Minibinder variants against a Burkholderiaceae gamma-glutamylcyclotransferase

Target sequence (possibly one domain of the protein): MLRLVDMFFYGLHMDAAGLAKKGVHPRQPRIGYIRDHQIVVATKAVLTRADGKVAAGMVYALTHREIDRLYAGLDDYRAEAFIVQIDAPAQSDPVFIPALAMVHVAPCLHGALDADYITRLGAILTALGLPTSHLPHVG

Starting binder: PDLGDFDDPDEAFDYLMDELAPYALKDIAKYPELQAPDFDAERYADQLAYFAYRAGMSFEDAIEFQRREVEAERRRR

All structures and binding outcomes were predicted by computation, and none was measured.

Trial 1. p.Phe51Arg ranked lower than the starting design, which remained the reference. Neither version of this helix 2 position gave a reliable placement on the target, so contacts could not explain the difference.

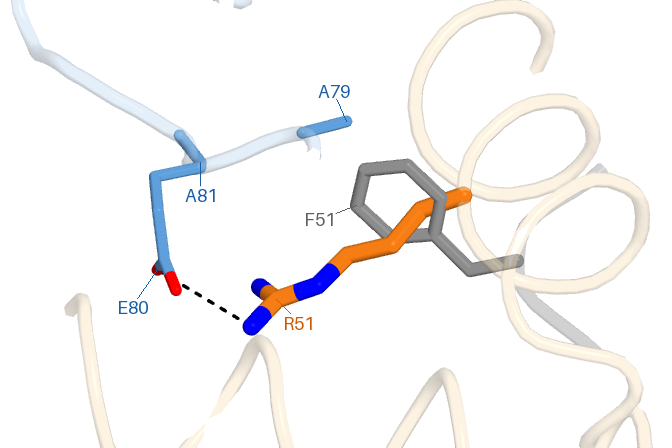
p.Phe51Arg near target Ala79, Glu80 and Ala81, with the old binder laid onto the new pose (old side chain gray, new orange, target residues blue). Dashes in these pictures mark polar contacts in a single prediction; the text follows the consensus of the predictions, so the two can differ.

Trial 2. With p.Gln47Ala, predicted binding was reduced, and the mutation was dropped. It removed an amide side chain from helix 2, but the binder's placement was still too uncertain to interpret.

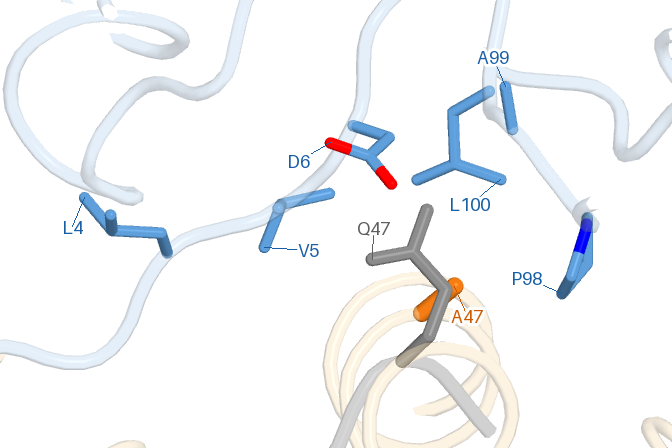
p.Gln47Ala with target Val5, Asp6, Pro98 and Leu100.

Trial 3. p.Asp46Ser improved predicted binding and became the reference. The binder now had a well-defined pose, in which Ser46 on helix 2 hydrogen-bonded to the backbone of target Leu4. A small, neutral hydroxyl probably fitted this close approach better than a carboxylate, which is costly to remove from water.

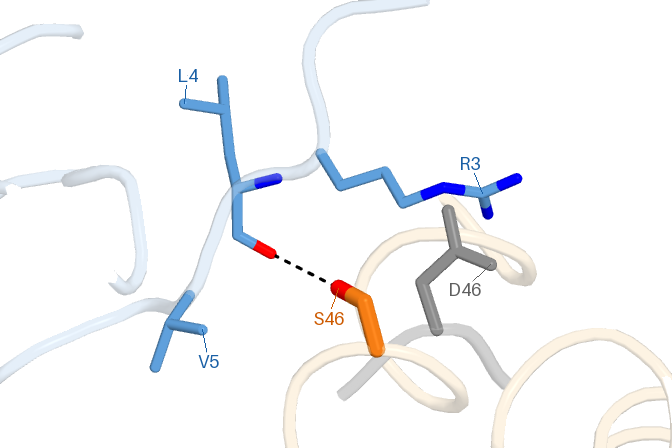
p.Asp46Ser beside target Arg3, Leu4 and Val5.

Trial 4. Together, p.Ala36Gly, p.Gln47Ser, p.Phe51Arg and p.Gln66Met ranked far lower and were discarded. In the reference, binder Gln47 lay against target Val5, Ala99 and Leu100 and hydrogen-bonded to the backbone of Asp6 and Pro98, while binder Phe51 covered target Ala79, Glu80, Ala81 and Leu100. Binder Ala36 in a loop and Gln66 in helix 3 only grazed the target. The variant could not be placed reliably, and no single mutation could be blamed.

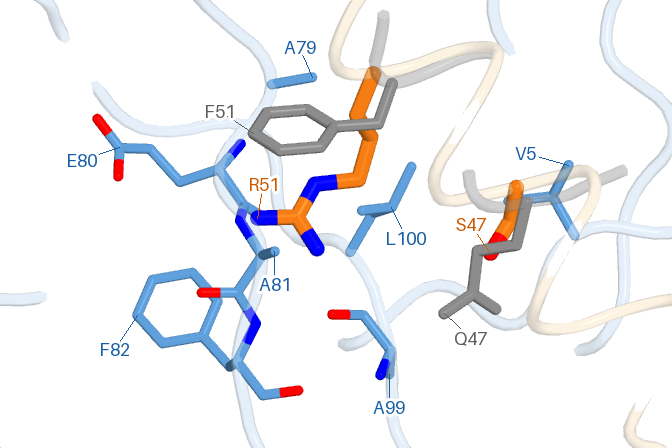
p.Gln47Ser and p.Phe51Arg near target Val5, Ala79, Ala81 and Leu100, with the variant laid onto the earlier pose.

Trial 5. The set p.Lys30Glu, p.Ala36Gly, p.Gln47Ala and p.Gln66Met reduced predicted binding and was not kept. Binder Lys30 on helix 1 had made no lasting contact, leaving Gln47 as the only well-engaged residue of the set. Losing its hydrogen bonds may have contributed to the now uncertain pose, as may a more flexible glycine loop.

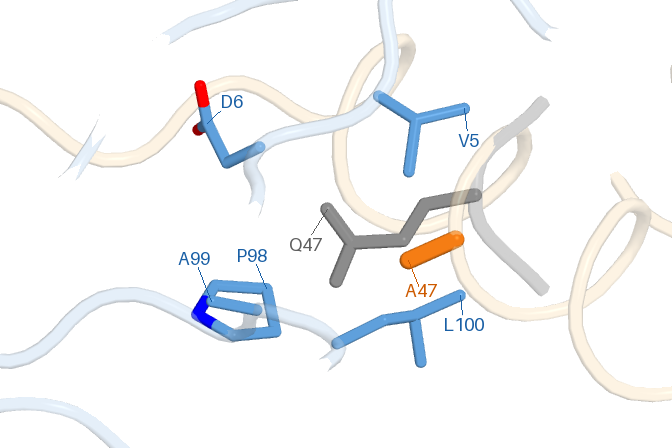
p.Gln47Ala among target Val5, Asp6, Pro98, Ala99 and Leu100.

Trial 6. p.Arg43Tyr ranked far lower, so the reference stood. Binder Arg43 on helix 2 had formed a salt bridge with target Asp6, hydrogen-bonded to Gln28 and rested on Leu4. Tyrosine removed a positive charge near target Arg30, yet the pose became unreliable. Pairing with Asp6 apparently mattered more than that repulsion.

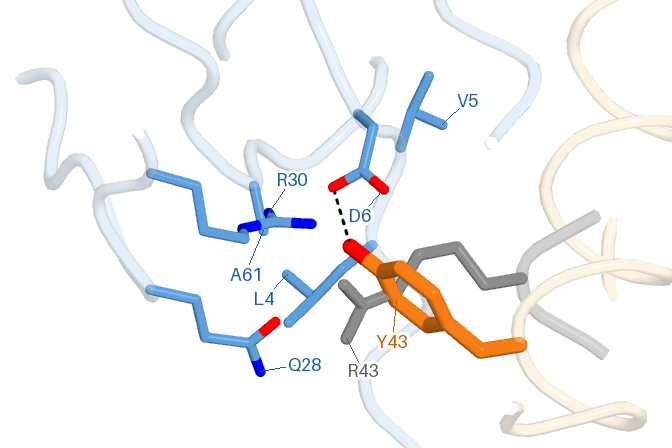
p.Arg43Tyr with target Leu4, Asp6, Gln28 and Arg30.

Trial 7. p.Phe51Arg, now alongside Ser46, greatly improved predicted binding and was carried forward. Arg51 still lay against target Ala79, Ala81 and Leu100, though not Glu80, and the pose shifted. Binder Asp18 gained a salt bridge to target Arg3, and binder Arg43 and Tyr50 gained packing against target Asp6 and Ala79, respectively. Binder Leu34 left target Ile83 and Phe96, and binder Gln47 left target Ala99. Arg51 made no salt bridge itself, so the benefit may have come from the repositioning. The same mutation had ranked lower in trial 1, showing that its effect depended on the surrounding sequence.

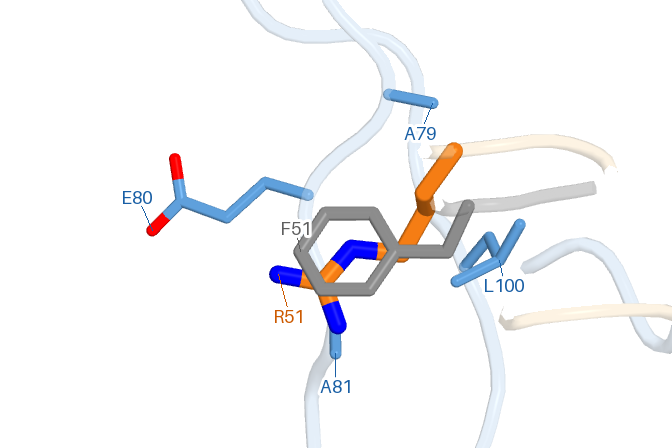
p.Phe51Arg against target Ala79, Glu80, Ala81 and Leu100.

Trial 8. A variant carrying p.Phe13Leu, p.Pro22Asp, p.Gln47Ser and p.Phe59Leu ranked higher and became the reference. On binder helix 1, Leu13 kept the contact with target His64 and added Asp68, while binder Asp22 formed a salt bridge to target Arg3 where proline had made no stable contact. Binder Ser47 retained only target Leu100, giving up glutamine's hydrogen bonds, and position 59 on helix 3 stayed out of the interface. Binder Tyr50 lost target Ala79, and binder Arg54 lost its salt bridge to target Asp68. The new charge pair and the removal of a helical proline plausibly outweighed these losses, but no mutation was tested alone.

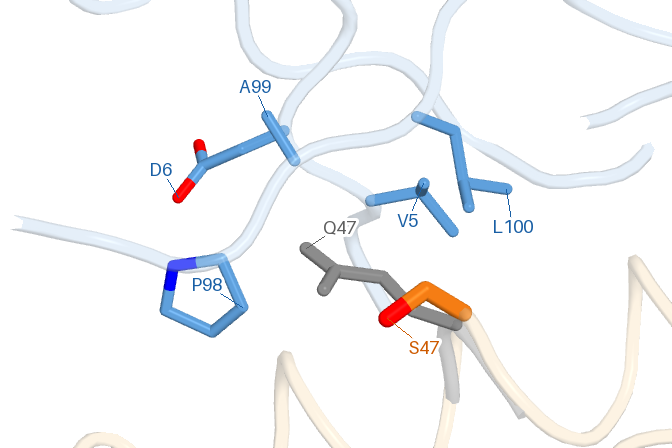
p.Gln47Ser with target Val5, Asp6, Pro98 and Leu100.

Trial 9. p.Tyr53Arg left predicted binding essentially unchanged and was not adopted. On helix 2, a salt bridge to target Asp68 replaced tyrosine's hydrogen bond and packing there. Other contacts were traded: binder Leu13 lost target His64 and Asp68, for example, while binder Asp14 gained a hydrogen bond to His64. Either side chain seemed an adequate partner for the carboxylate.

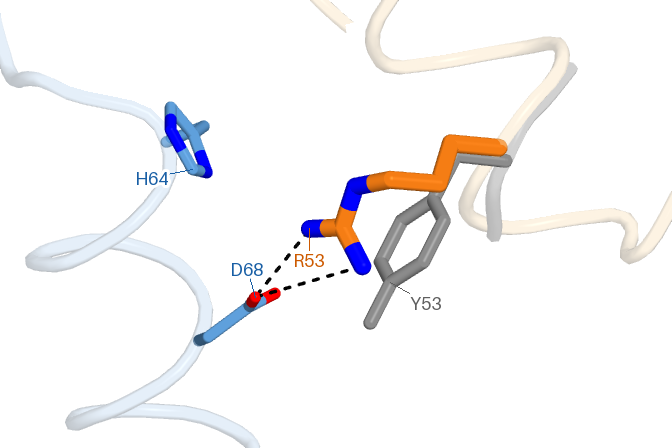
p.Tyr53Arg beside target His64 and Asp68.

Trial 10. Predicted binding was sharply reduced by p.Glu42Asp, which was rejected. Binder Glu42 on helix 2 had formed a salt bridge with target Arg3, whereas aspartate held no persistent contact. The bridge from binder Asp22 to Arg3 also disappeared, although binder Ser46 picked up contacts with that arginine. Since charge was conserved, the shorter reach was the likely cause.

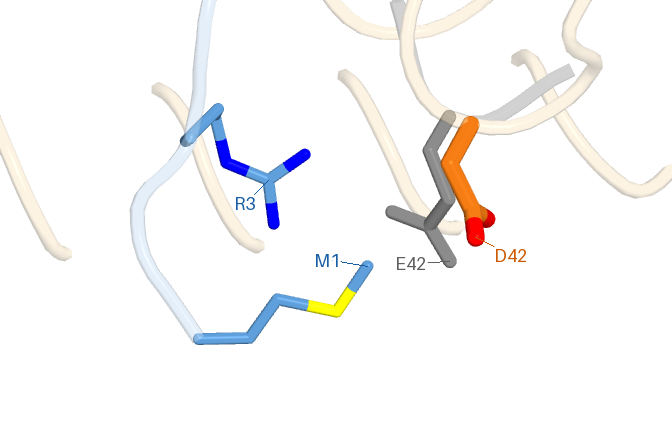
p.Glu42Asp near target Met1 and Arg3.

Trial 11. p.Ala21Val ranked about level with the reference, which was retained. Both side chains on helix 1 leaned on target Arg3, and the extra bulk found no new partner.

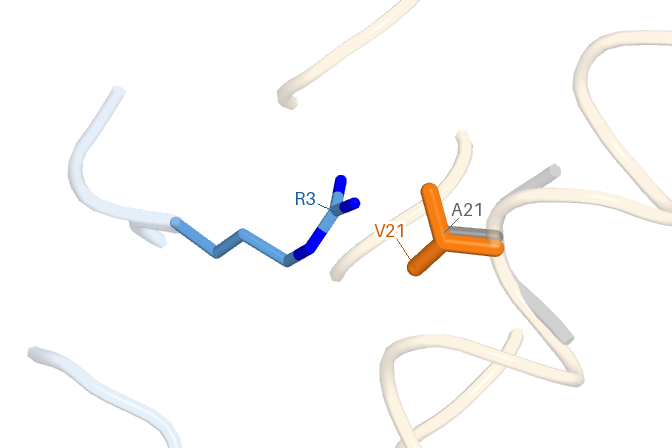
p.Ala21Val next to target Arg3.

Trial 12. Combining p.Leu13Phe, p.Asp38Gly, p.Ser47Ala and p.Tyr53Arg gave a lower rank, and none was kept. Binder Phe13 touched target His64 but no longer Asp68, which formed a salt bridge with binder Arg53. Binder Ala47 still met target Leu100, and loop position 38 remained unengaged. Binder Ser46 gained hydrogen bonds, and Tyr50 replaced Arg54 against target Ala79. These mixed changes did not clearly explain the decline.

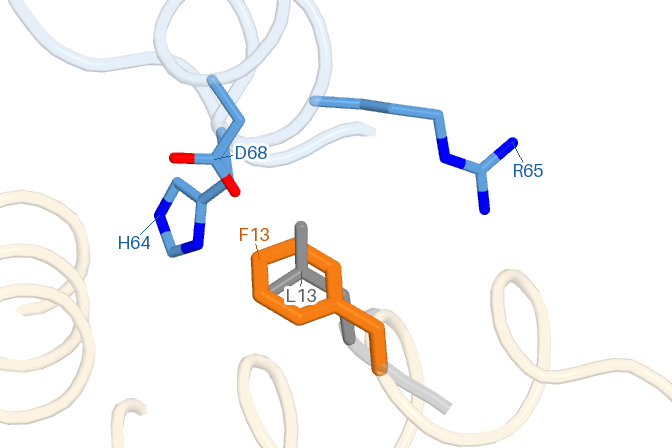
p.Leu13Phe with target His64, Arg65 and Asp68.

Trial 13. p.Asp22Glu, p.Ser46Arg, p.Ser47Tyr and p.Tyr50Arg together ranked far lower and were set aside. No dependable pose remained. Binder Tyr50 had nestled against target His64, Ile67, Asp68 and Leu100 and hydrogen-bonded to Asp68, a role arginine would probably fill poorly. Bulky replacements for both interface serines may also have crowded the site, and the partner of target Arg3 at binder position 22 was lengthened. These effects could not be separated.

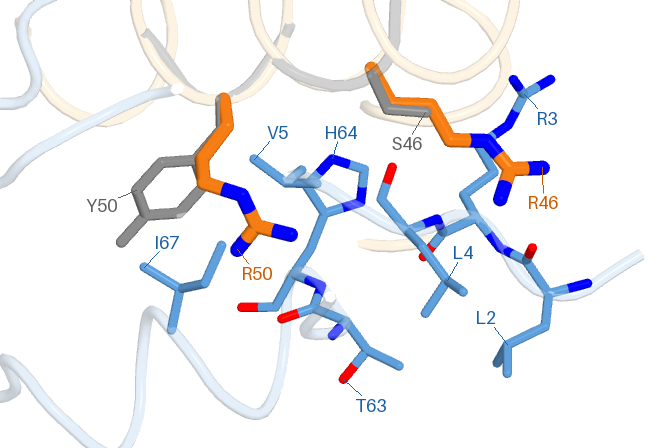
p.Tyr50Arg and p.Ser46Arg near target Arg3, Leu4, His64 and Ile67, with the variant laid onto the earlier pose.

Trial 14. With p.Leu13Phe, p.Lys30Leu, p.Tyr44Phe and p.Ser47Ala, predicted binding was reduced and the reference stayed. Binder Phe13 contacted target His64, Arg65 and Asp68, and binder Phe44 on helix 2 settled against target Pro98, which tyrosine had only brushed. Binder Ala47 kept target Leu100, and position 30 remained uninvolved. Binder Asp38 and Phe39 gained packing along target Val95 to Ile97, but binder Tyr53 lost its hold on target Asp68. The added packing may not have compensated for that loss.

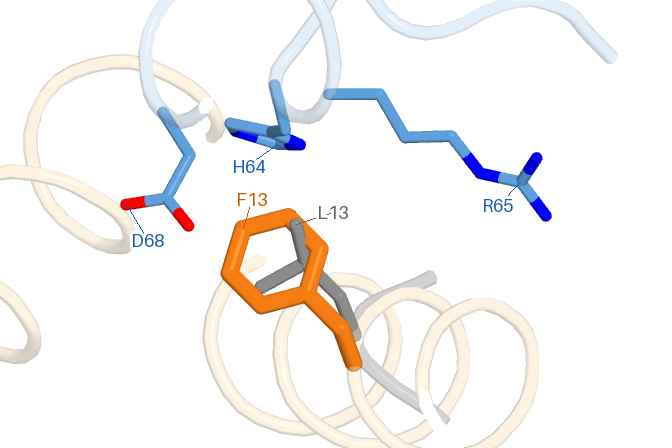
p.Leu13Phe facing target His64, Arg65 and Asp68.

Trial 15. p.Ser46Glu ranked far lower and was dropped. Binder Ser46 had hydrogen-bonded through its backbone to target His64, while the variant had no trustworthy placement. Aspartate, glutamate and, in combination, arginine at this position all accompanied uncertain poses, suggesting little tolerance for bulk or charge.

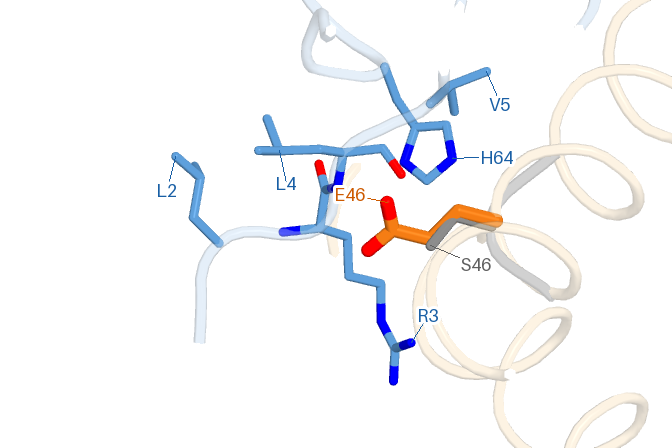
p.Ser46Glu near target Arg3, Leu4 and His64, with the variant laid onto the earlier pose.

Trial 16. After p.Asp14Phe, predicted binding was about the same, and the mutation was not taken forward. This helix 1 position lost its salt bridge and packing with target Arg65. A new salt bridge between binder Asp10 and target Arg69 may have made up the difference.

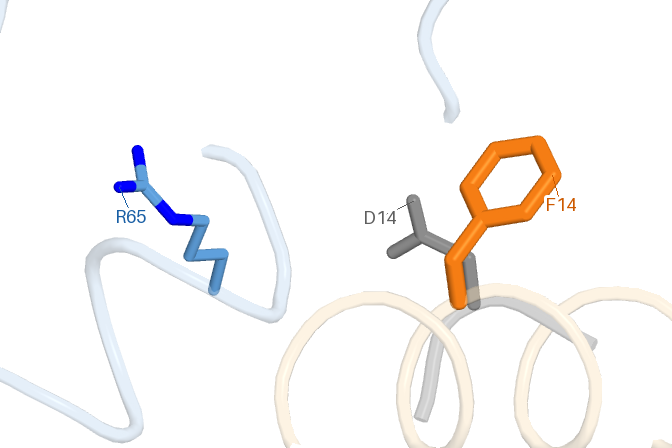
p.Asp14Phe beside target Arg65.

The best design overall was the reference from trial 8, which ranked far higher than the start and had a confidently predicted interface. It carried p.Phe13Leu, p.Pro22Asp, p.Asp46Ser, p.Gln47Ser, p.Phe51Arg and p.Phe59Leu.

Final binder: PDLGDFDDPDEALDYLMDELADYALKDIAKYPELQAPDFDAERYASSLAYRAYRAGMSLEDAIEFQRREVEAERRRR

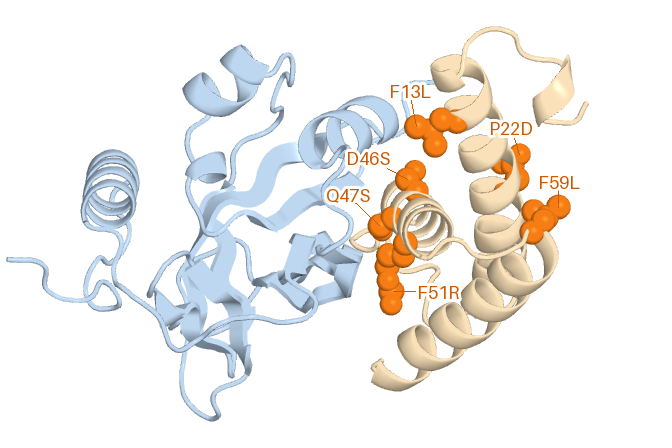
The whole final complex, with the target pale blue, the binder pale orange and side chains that differ from the start as orange spheres.

The predictions favored an interface carried by binder helix 2. The clearest preferences were for glutamate at 42, long enough to reach target Arg3, arginine at 43 to pair with target Asp6, and a small, neutral serine at 46. With that serine present, arginine was favored at 51, over target Ala79, Ala81 and Leu100. Binder Tyr50 lay among target His64, Ile67, Asp68 and Leu100, binder Ser47 met Leu100, and binder Arg54 hydrogen-bonded to the backbone of target Tyr71, Leu74 and Tyr77, although the contributions of these side chains were not isolated.

Binder helix 1 added Asp18 and Asp22 around target Arg3, and the hydrophobic Leu13 and Met17 against target His64. Phenylalanine at binder position 14, valine at 21 and arginine at 53 were each tolerated without predicted gain. The predictions disfavored a shorter acid at 42, tyrosine at 43 and acidic residues at 46. On evidence from combined mutations only, they also argued against bulky residues at 46 and 47, arginine at 50, and pairing Phe13 with Ala47.